Researcher: The target is a MarR family transcriptional regulator from Streptosporangiales.

Target sequence: MVWTTRRSSPTRVSRVRHTGGGGAVRCRSVTRSTLSATELTVWRTLLRAEARISRRLQADLLDRHDLALGAYDVLTHLGEAPCGRLRMNDLADRVLLSRSGLTRLVDRLQGEGLVDRQTCTSDARGLYAVLTPAGRERLAEATPTYRQGVRDAMLGALDEPDLRALGALLGRLADEPEPVRPQV

Starting minibinder sequence: GYPEFKKAFLAAYFATSEEHYKTYLDLASAGASDEELEATFDAYNELEDEMFDFFFDMRDYYRELARRQ

Here is the predicted structure of the unmutated complex.
């Protein structure tokens, strides 16, 4: 999860050019200062919380596995994908990176033997990232560290009723209409 | 050694991340445009990529030293 660490803004459309330039009402106080104090506090607190959690996970993964959090995220998405592979564009969308940023990361993973590239002969743009057996092993070795880091960050700050309430609220923000109710 | 390098790298990475946060918040408070704010993310992402390139180069260097010893 590197969404807000790499993009401290929670806008999913920040990868898509804003069309905010041009003829709309552009009173500066209307554009940015229309948030209430509560709304601004919640937004900034969300960014800080995500950044703190991501830093913890980054430190744990680098210390114990010599693995960047972004690399772990790539390996996870490939491991969840059918046949352990995804188109590069689909992978970029899942890890919230530009295509060029993902290319550099995949180059490192390929140099380590954790990911390969494959071309699709029926599609000129069909470049795939593929999880190798070594990559799957590395993912399996790192996953307990990652999960413990998440658990520590969440359980250390929130009890179970708070986690359920937070999950329900976050589900609404991610366009999930169903509140989270699990006992996890 | 490599453990000391990792510790120093993480300290530098966290300092860089904190500086990015400070830069973003300062610009947002001054009323910077969305384009200016997005440019800070792009610059930070490039720097972060370069930092991890360096990290893995140094990891490979220390692995080579360990094989010789």
């Amino acid at each position: 999860m590197v969404w807000t660490t790499r993009r401290s803004s929670p806008t999913r459309v920040s990868r898509v050019r804003h069309t905010g330039g041009g003829g709309a009402v552009r009173c500066r106080s209307v554009t940015r200062s229309t948030l209430s104090a509560t709304e601004l506090t919640v937004w900034r607190t969300l960014l800080r919380a995500e950044a703190r959690i991501s830093r913890r996970l980054q430190a744990d993964l680098l210390d114990r596995h010599d693995l960047a959090l972004g690399a772990y995220d790539v390996l996870t998405h490939l491991g969840e994908a059918p046949c352990g592979r995804l188109r590069m564009n689909d992978l970029a969308d899942r890890v919230l990176l530009s295509r060029s940023g993902l290319t550099r990361l995949v180059d490192r993973l390929q140099g380590e033997g954790l990911v390969d590239r494959q071309t699709c002969t029926s599609d000129a743009r069909g470049l795939y990232a593929v999880l190798t057996p070594a990559g799957r092993e590395r993912l399996a070795e790192a996953t307990p560290t990652y999960r413990q880091g998440v658990r520590d960050a969440m359980l250390g700050a929130l009890d179970e009723p708070d986690l359920r309430a937070l999950g329900a609220l976050l589900g609404r923000l991610a366009d999930e209409p169903e509140p989270v109710r699990p006992q996890v | 050694g490599y453990p000391e390098f990792k510790k120093a790298f993480l300290a530098a990475y966290f300092a860089t991340s904190e500086e990015h946060y400070k830069t973003y918040l300062d610009l947002a408070s001054a009323g910077a445009s969305d384009e200016e704010l997005e440019a800070t993310f792009d610059a930070y992402n490039e720097l972060e990529d370069e930092m991890f390139d360096f990290f893995f180069d140094m990891r490979d260097y220390y692995r080579e030293l360990a094989r010789r010893q």

Modeller: All structures and binding effects here are computed, not measured.

Researcher: The binder's Lys6 bonds to the target's Asp63 backbone and Asp66, while its Arg59 touches target Asp66 and pairs with Glu112, near Arg138. How does K6Y with R59K compare with the starting design?

Modeller: Its predicted affinity falls short. No reliable pose emerges, so lost polar contacts are only a possible cause, and neither substitution can be singled out.

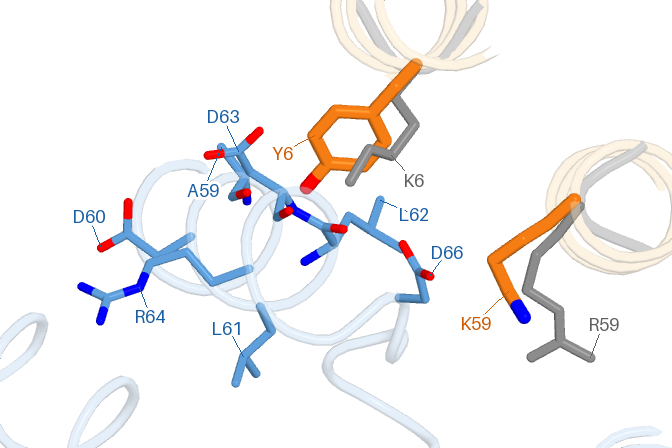
K6Y and R59K overlaid on the earlier pose near target Asp63 and Asp66, with old side chains gray, new ones orange and target residues blue. Each close-up shows one of several predicted models, with close polar atoms joined by dashes; a bond that most other predictions lack is treated as absent in the text.

Researcher: Binder Phe41 rests against target Ser9. How does F41H look for binding?

Modeller: Unremarkable, with predicted binding about the same, so Phe41 stays. In a shifted pose, histidine meets target Thr5, and binder Phe52 leaves target Leu62.

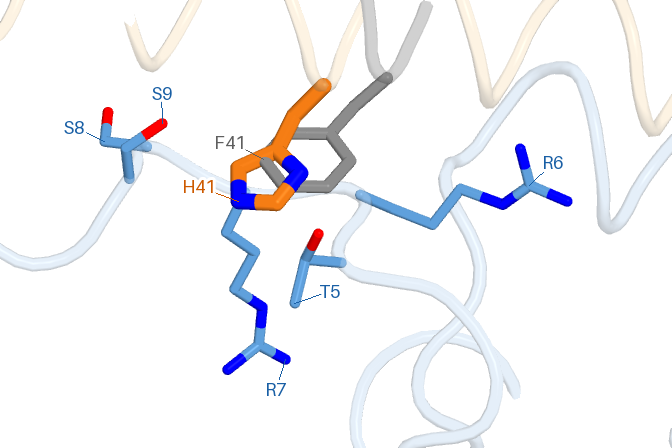
F41H beside target residues Thr5 to Ser9.

Researcher: How would binding shift with R59I alone, replacing the arginine that pairs with target Glu112?

Modeller: It is predicted to weaken. The mutant's placement is uncertain, but isoleucine cannot form that salt bridge, which may explain the loss.

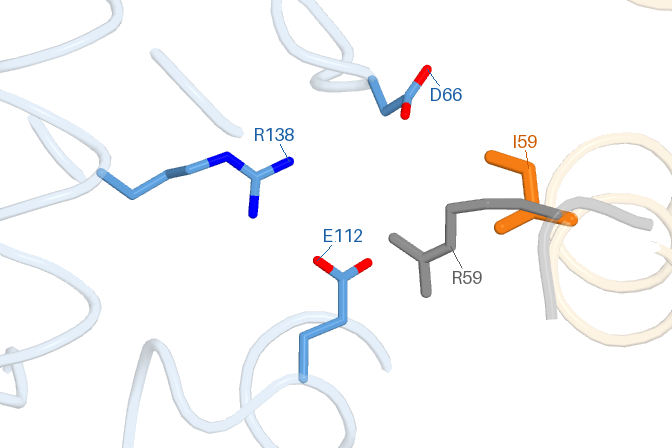
R59I with target Asp66, Glu112 and Arg138.

Researcher: Binder Glu50 has no steady target contact. Is E50K a gain-of-affinity substitution?

Modeller: No, computed affinity is essentially unchanged, and it isn't kept. Lysine finds no lasting partner either, although the pose moves and binder Glu18 pairs with target Arg48.

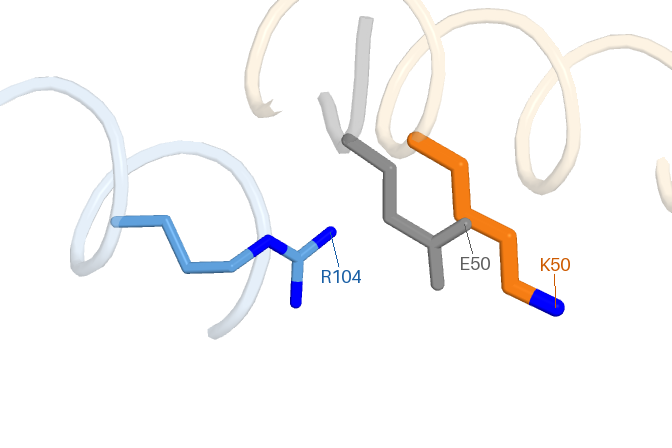
E50K with target Arg104.

Researcher: Binder Tyr13 lies against target Gln58 and hydrogen-bonds to it. How does Y13T compare with the best design so far?

Modeller: It falls short in predicted affinity. There is no dependable pose, but threonine is probably too short to preserve those contacts.

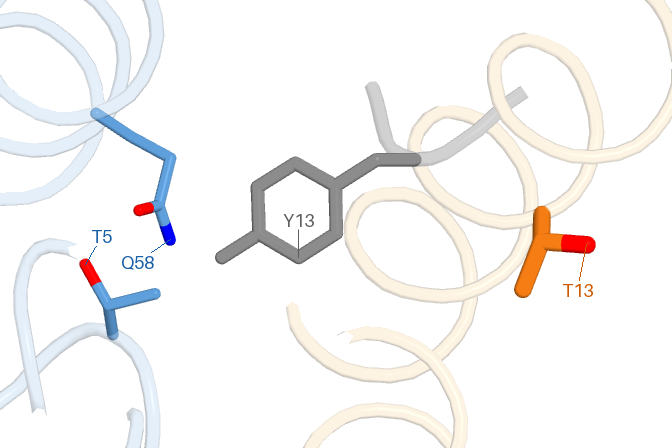
Y13T overlaid on the earlier pose, with target Thr5 and Gln58.

Researcher: Binder Phe9 only grazes target Leu62. How does F9G look?

Modeller: Poor; modelled binding deteriorates, with no clear docking position. So slight a contact hardly explains that. Glycine may instead destabilize the binder's first helix.

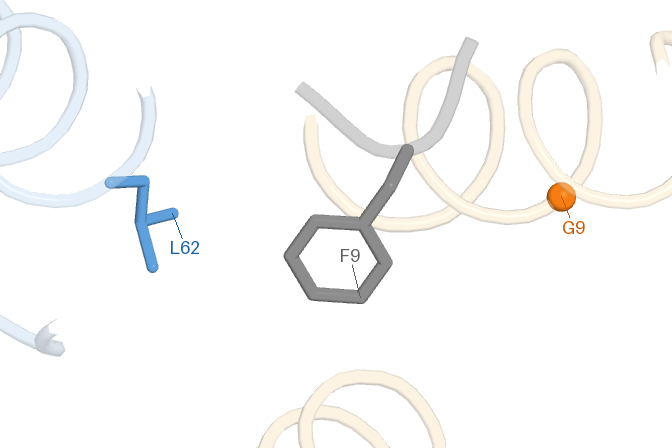
F9G overlaid on the earlier pose, with target Leu62.

Researcher: Binder Tyr21 leans on target Leu47. How would binding shift if the starting design took on Y21T?

Modeller: It is expected to strengthen, making this the best design so far. Thr21 hydrogen-bonds to target Arg55, as does binder Ser17, and binder Ser29 bonds to target Arg44. Binder Glu18 loses its salt bridge to Arg55, and binder Tyr24 leaves target Trp43. The smaller side chain may give this polar network room to form.

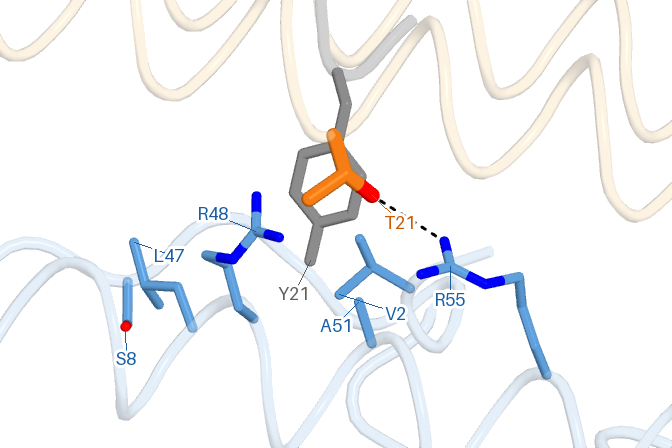
Y21T with target Leu47, Ala51 and Arg55.

Researcher: Binder Phe14 contacts target Arg55 and Ala59. With Thr21 in place, does F14I gain affinity?

Modeller: Yes, predicted affinity improves greatly, and F14I is carried forward too. Isoleucine keeps only the Arg55 contact, while binder Leu10 reaches target Asp63 and binder Glu18 settles against Arg55. A more compact hydrophobic residue plausibly lets the helix sit better.

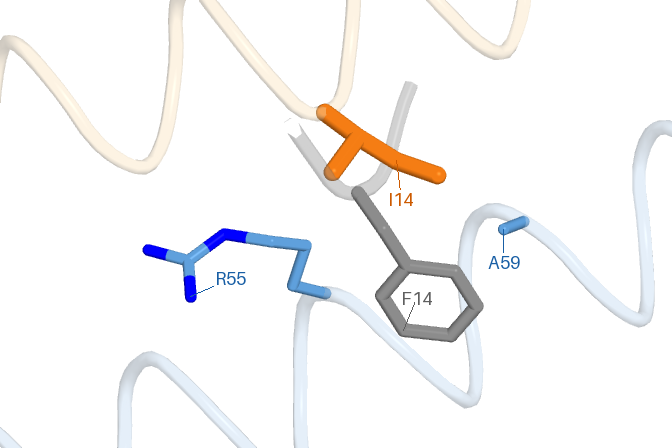
F14I with target Arg55 and Ala59.

Researcher: Binder Ser17 holds target Arg55 through backbone and side chain, and binder Asp53 pairs with target Arg104 and Arg108. How does S17E with D53E compare with the best design so far?

Modeller: It falls far short in the predictions. Glu17 forms a salt bridge with Arg55, but the pose moves, breaking binder Thr21's bond to that arginine and binder Leu10's contact with target Asp63. Glu53 touches Arg104 but makes neither salt bridge. Either substitution could be responsible.

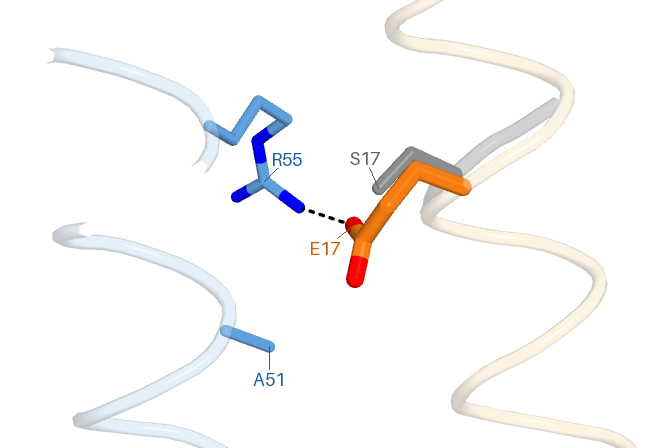
S17E with target Ala51 and Arg55.

Researcher: How does S17Q alone look, replacing that same serine beside target Arg55?

Modeller: Very poor; computed binding deteriorates sharply. Glutamine bonds to Arg55 and the target's Ala51 backbone, and binder Glu18 regains its salt bridge. Yet the pose shifts, and binder Thr21 again loses Arg55. A longer side chain seems to disrupt the arrangement even while making bonds of its own.

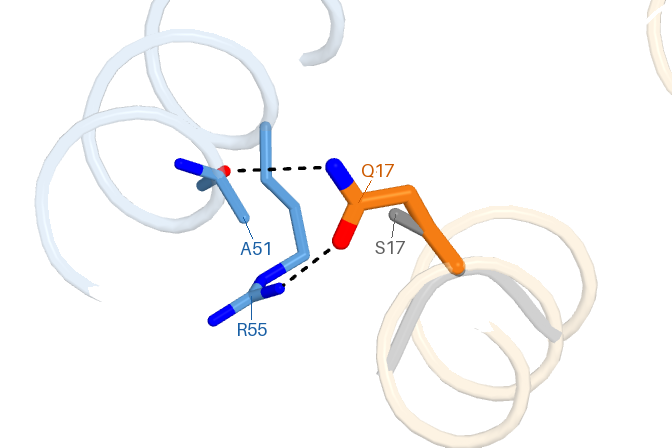
S17Q with target Ala51 and Arg55.

Researcher: Binder Phe55 covers target Leu62, and binder Arg59 meets target Asp66 and Glu112. How would binding shift with F55A plus R59I?

Modeller: It would likely weaken, by the predictions. Ala55 loses steady contact, and Ile59 touches Asp66 without the Glu112 salt bridge. As the binder moves, its Phe9 and Phe56 reach Leu62, apparently without compensating. R59I was unfavorable alone, so the effect of F55A is unclear.

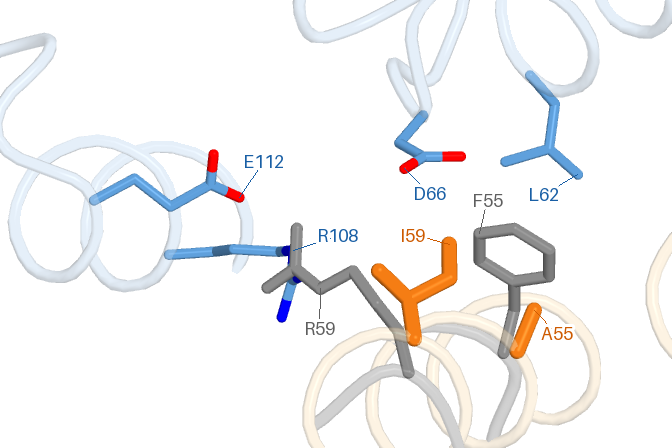
F55A and R59I with target Leu62, Asp66, Arg108 and Glu112.

Researcher: Binder Tyr24 now just brushes target Leu47. Is Y24I a gain-of-affinity substitution?

Modeller: No, modelled affinity is about level, so Tyr24 stays. Isoleucine brushes Leu47 just as lightly, which may be why, though a shift brings binder Tyr13 against target Arg55.

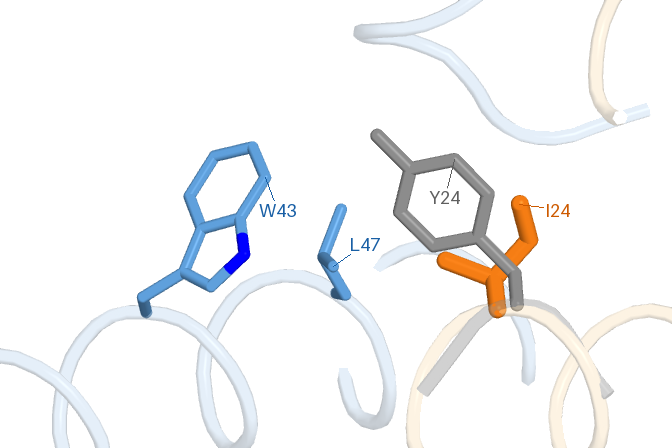
Y24I with target Trp43 and Leu47.

Researcher: Binder Leu10 nestles among target Ala59, Leu62 and Asp63. How does the L10R mutant compare?

Modeller: Its predicted affinity is far below that of the best design so far, and no trustworthy pose emerges. A long, charged side chain probably suits this largely nonpolar patch badly, despite the nearby aspartate.

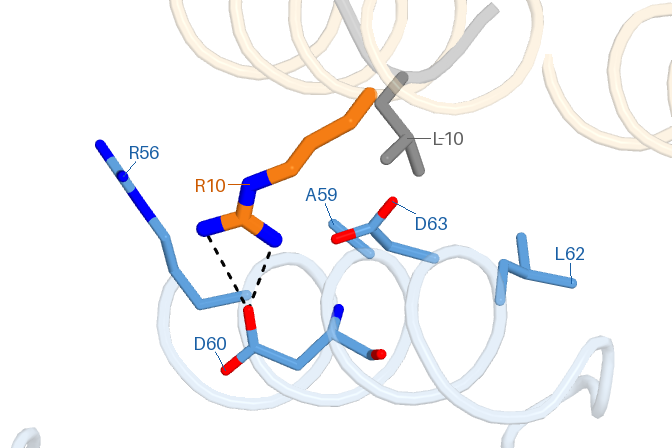
L10R with target Ala59, Leu62 and Asp63.

Researcher: How does S17W with F55R look, changing binder residues that contact target Arg55 and Leu62 respectively?

Modeller: Predicted binding deteriorates severely, and the new contacts cannot be assigned. Tryptophan may crowd Arg55, consistent with the other large replacements for serine, while arginine would put charge beside a leucine. Their effects aren't separable.

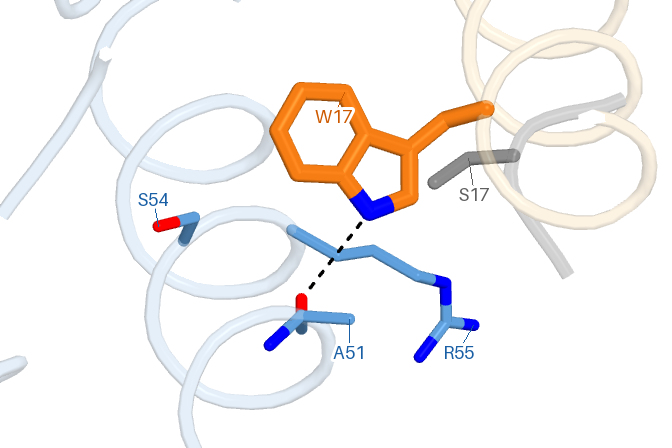
S17W with target Ala51, Ser54 and Arg55.

Researcher: Binder Phe56 lies across target Asp66, Ala68 and Arg108. How would binding shift with F56E?

Modeller: It is expected to weaken greatly. Glutamate forms a salt bridge with Arg108 but gives up the other contacts, and in the altered pose binder Ile14 leaves target Arg55. The charge pair apparently cannot replace the ring's broad packing.

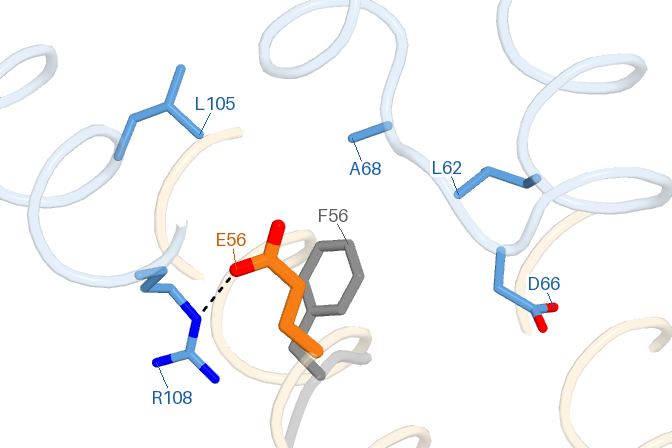
F56E with target Asp66, Ala68 and Arg108.

Researcher: Binder Ala28 touches target Trp43, while binder Phe41 now has no steady partner. Does A28V with F41Q gain affinity?

Modeller: Yes, predicted affinity improves, and both are kept. Val28 lightly touches target Leu40, Trp43, Arg44 and Leu47, and Gln41 rests against target Thr4 and hydrogen-bonds to it. The pose adjusts, and the backbone of binder Leu25 bonds to Arg44. These bonds may contribute, but neither substitution can take the credit alone.

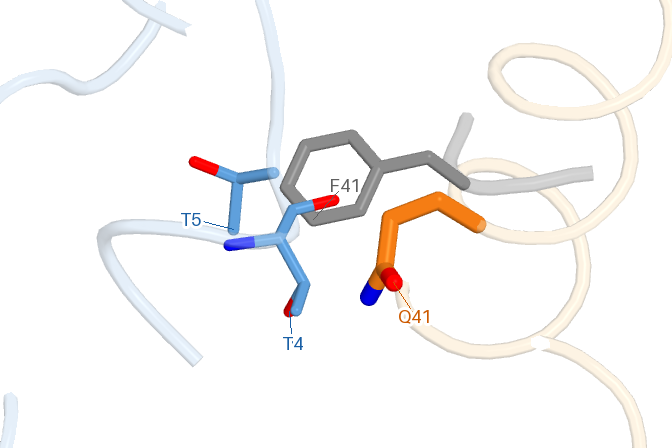
F41Q with target Thr4 and Thr5.

Researcher: Which design is best overall?

Modeller: The one carrying F14I, Y21T, A28V and F41Q. It has a confidently modelled interface and is predicted to bind far better than the start.

Its sequence: GYPEFKKAFLAAYIATSEEHTKTYLDLVSAGASDEELEATQDAYNELEDEMFDFFFDMRDYYRELARRQ

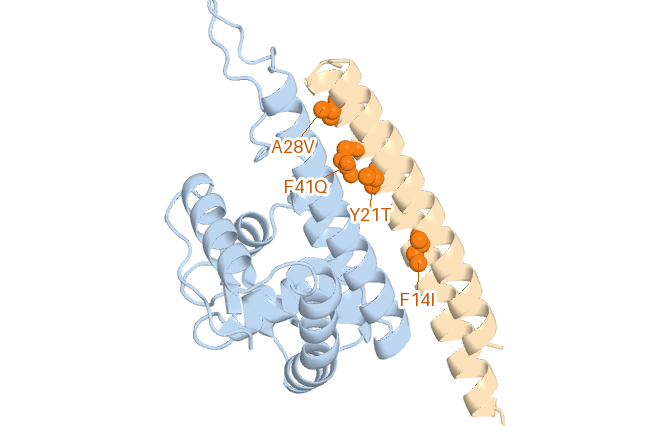
The final complex, with the target pale blue, the binder pale orange and side chains that differ from the start as orange spheres.

Researcher: What does this target want from a binder?

Modeller: The predictions favor compact side chains around target Arg55: a hydrophobic isoleucine at binder position 14, and small hydrogen-bonding serine and threonine at 17 and 21. On the same helix, they favor Leu10 against the target's Ala59 and Leu62 patch, and Tyr13 reaching target Gln58.

On the binder's second helix, they favor aromatic Phe56 across target Asp66 and Arg108, and positively charged Arg59 beside target Glu112. The best design also keeps Lys6 and Asp53 for salt bridges and Phe55 for packing, and adds Val28 and Gln41, though the evidence for these comes only from paired substitutions.

Binder positions 24 and 50 tolerate the replacements tried. The predictions argue against enlarging Ser17, putting charge in place of Leu10 or Phe56, shortening Tyr13, making position 59 hydrophobic, or placing glycine at helical position 9.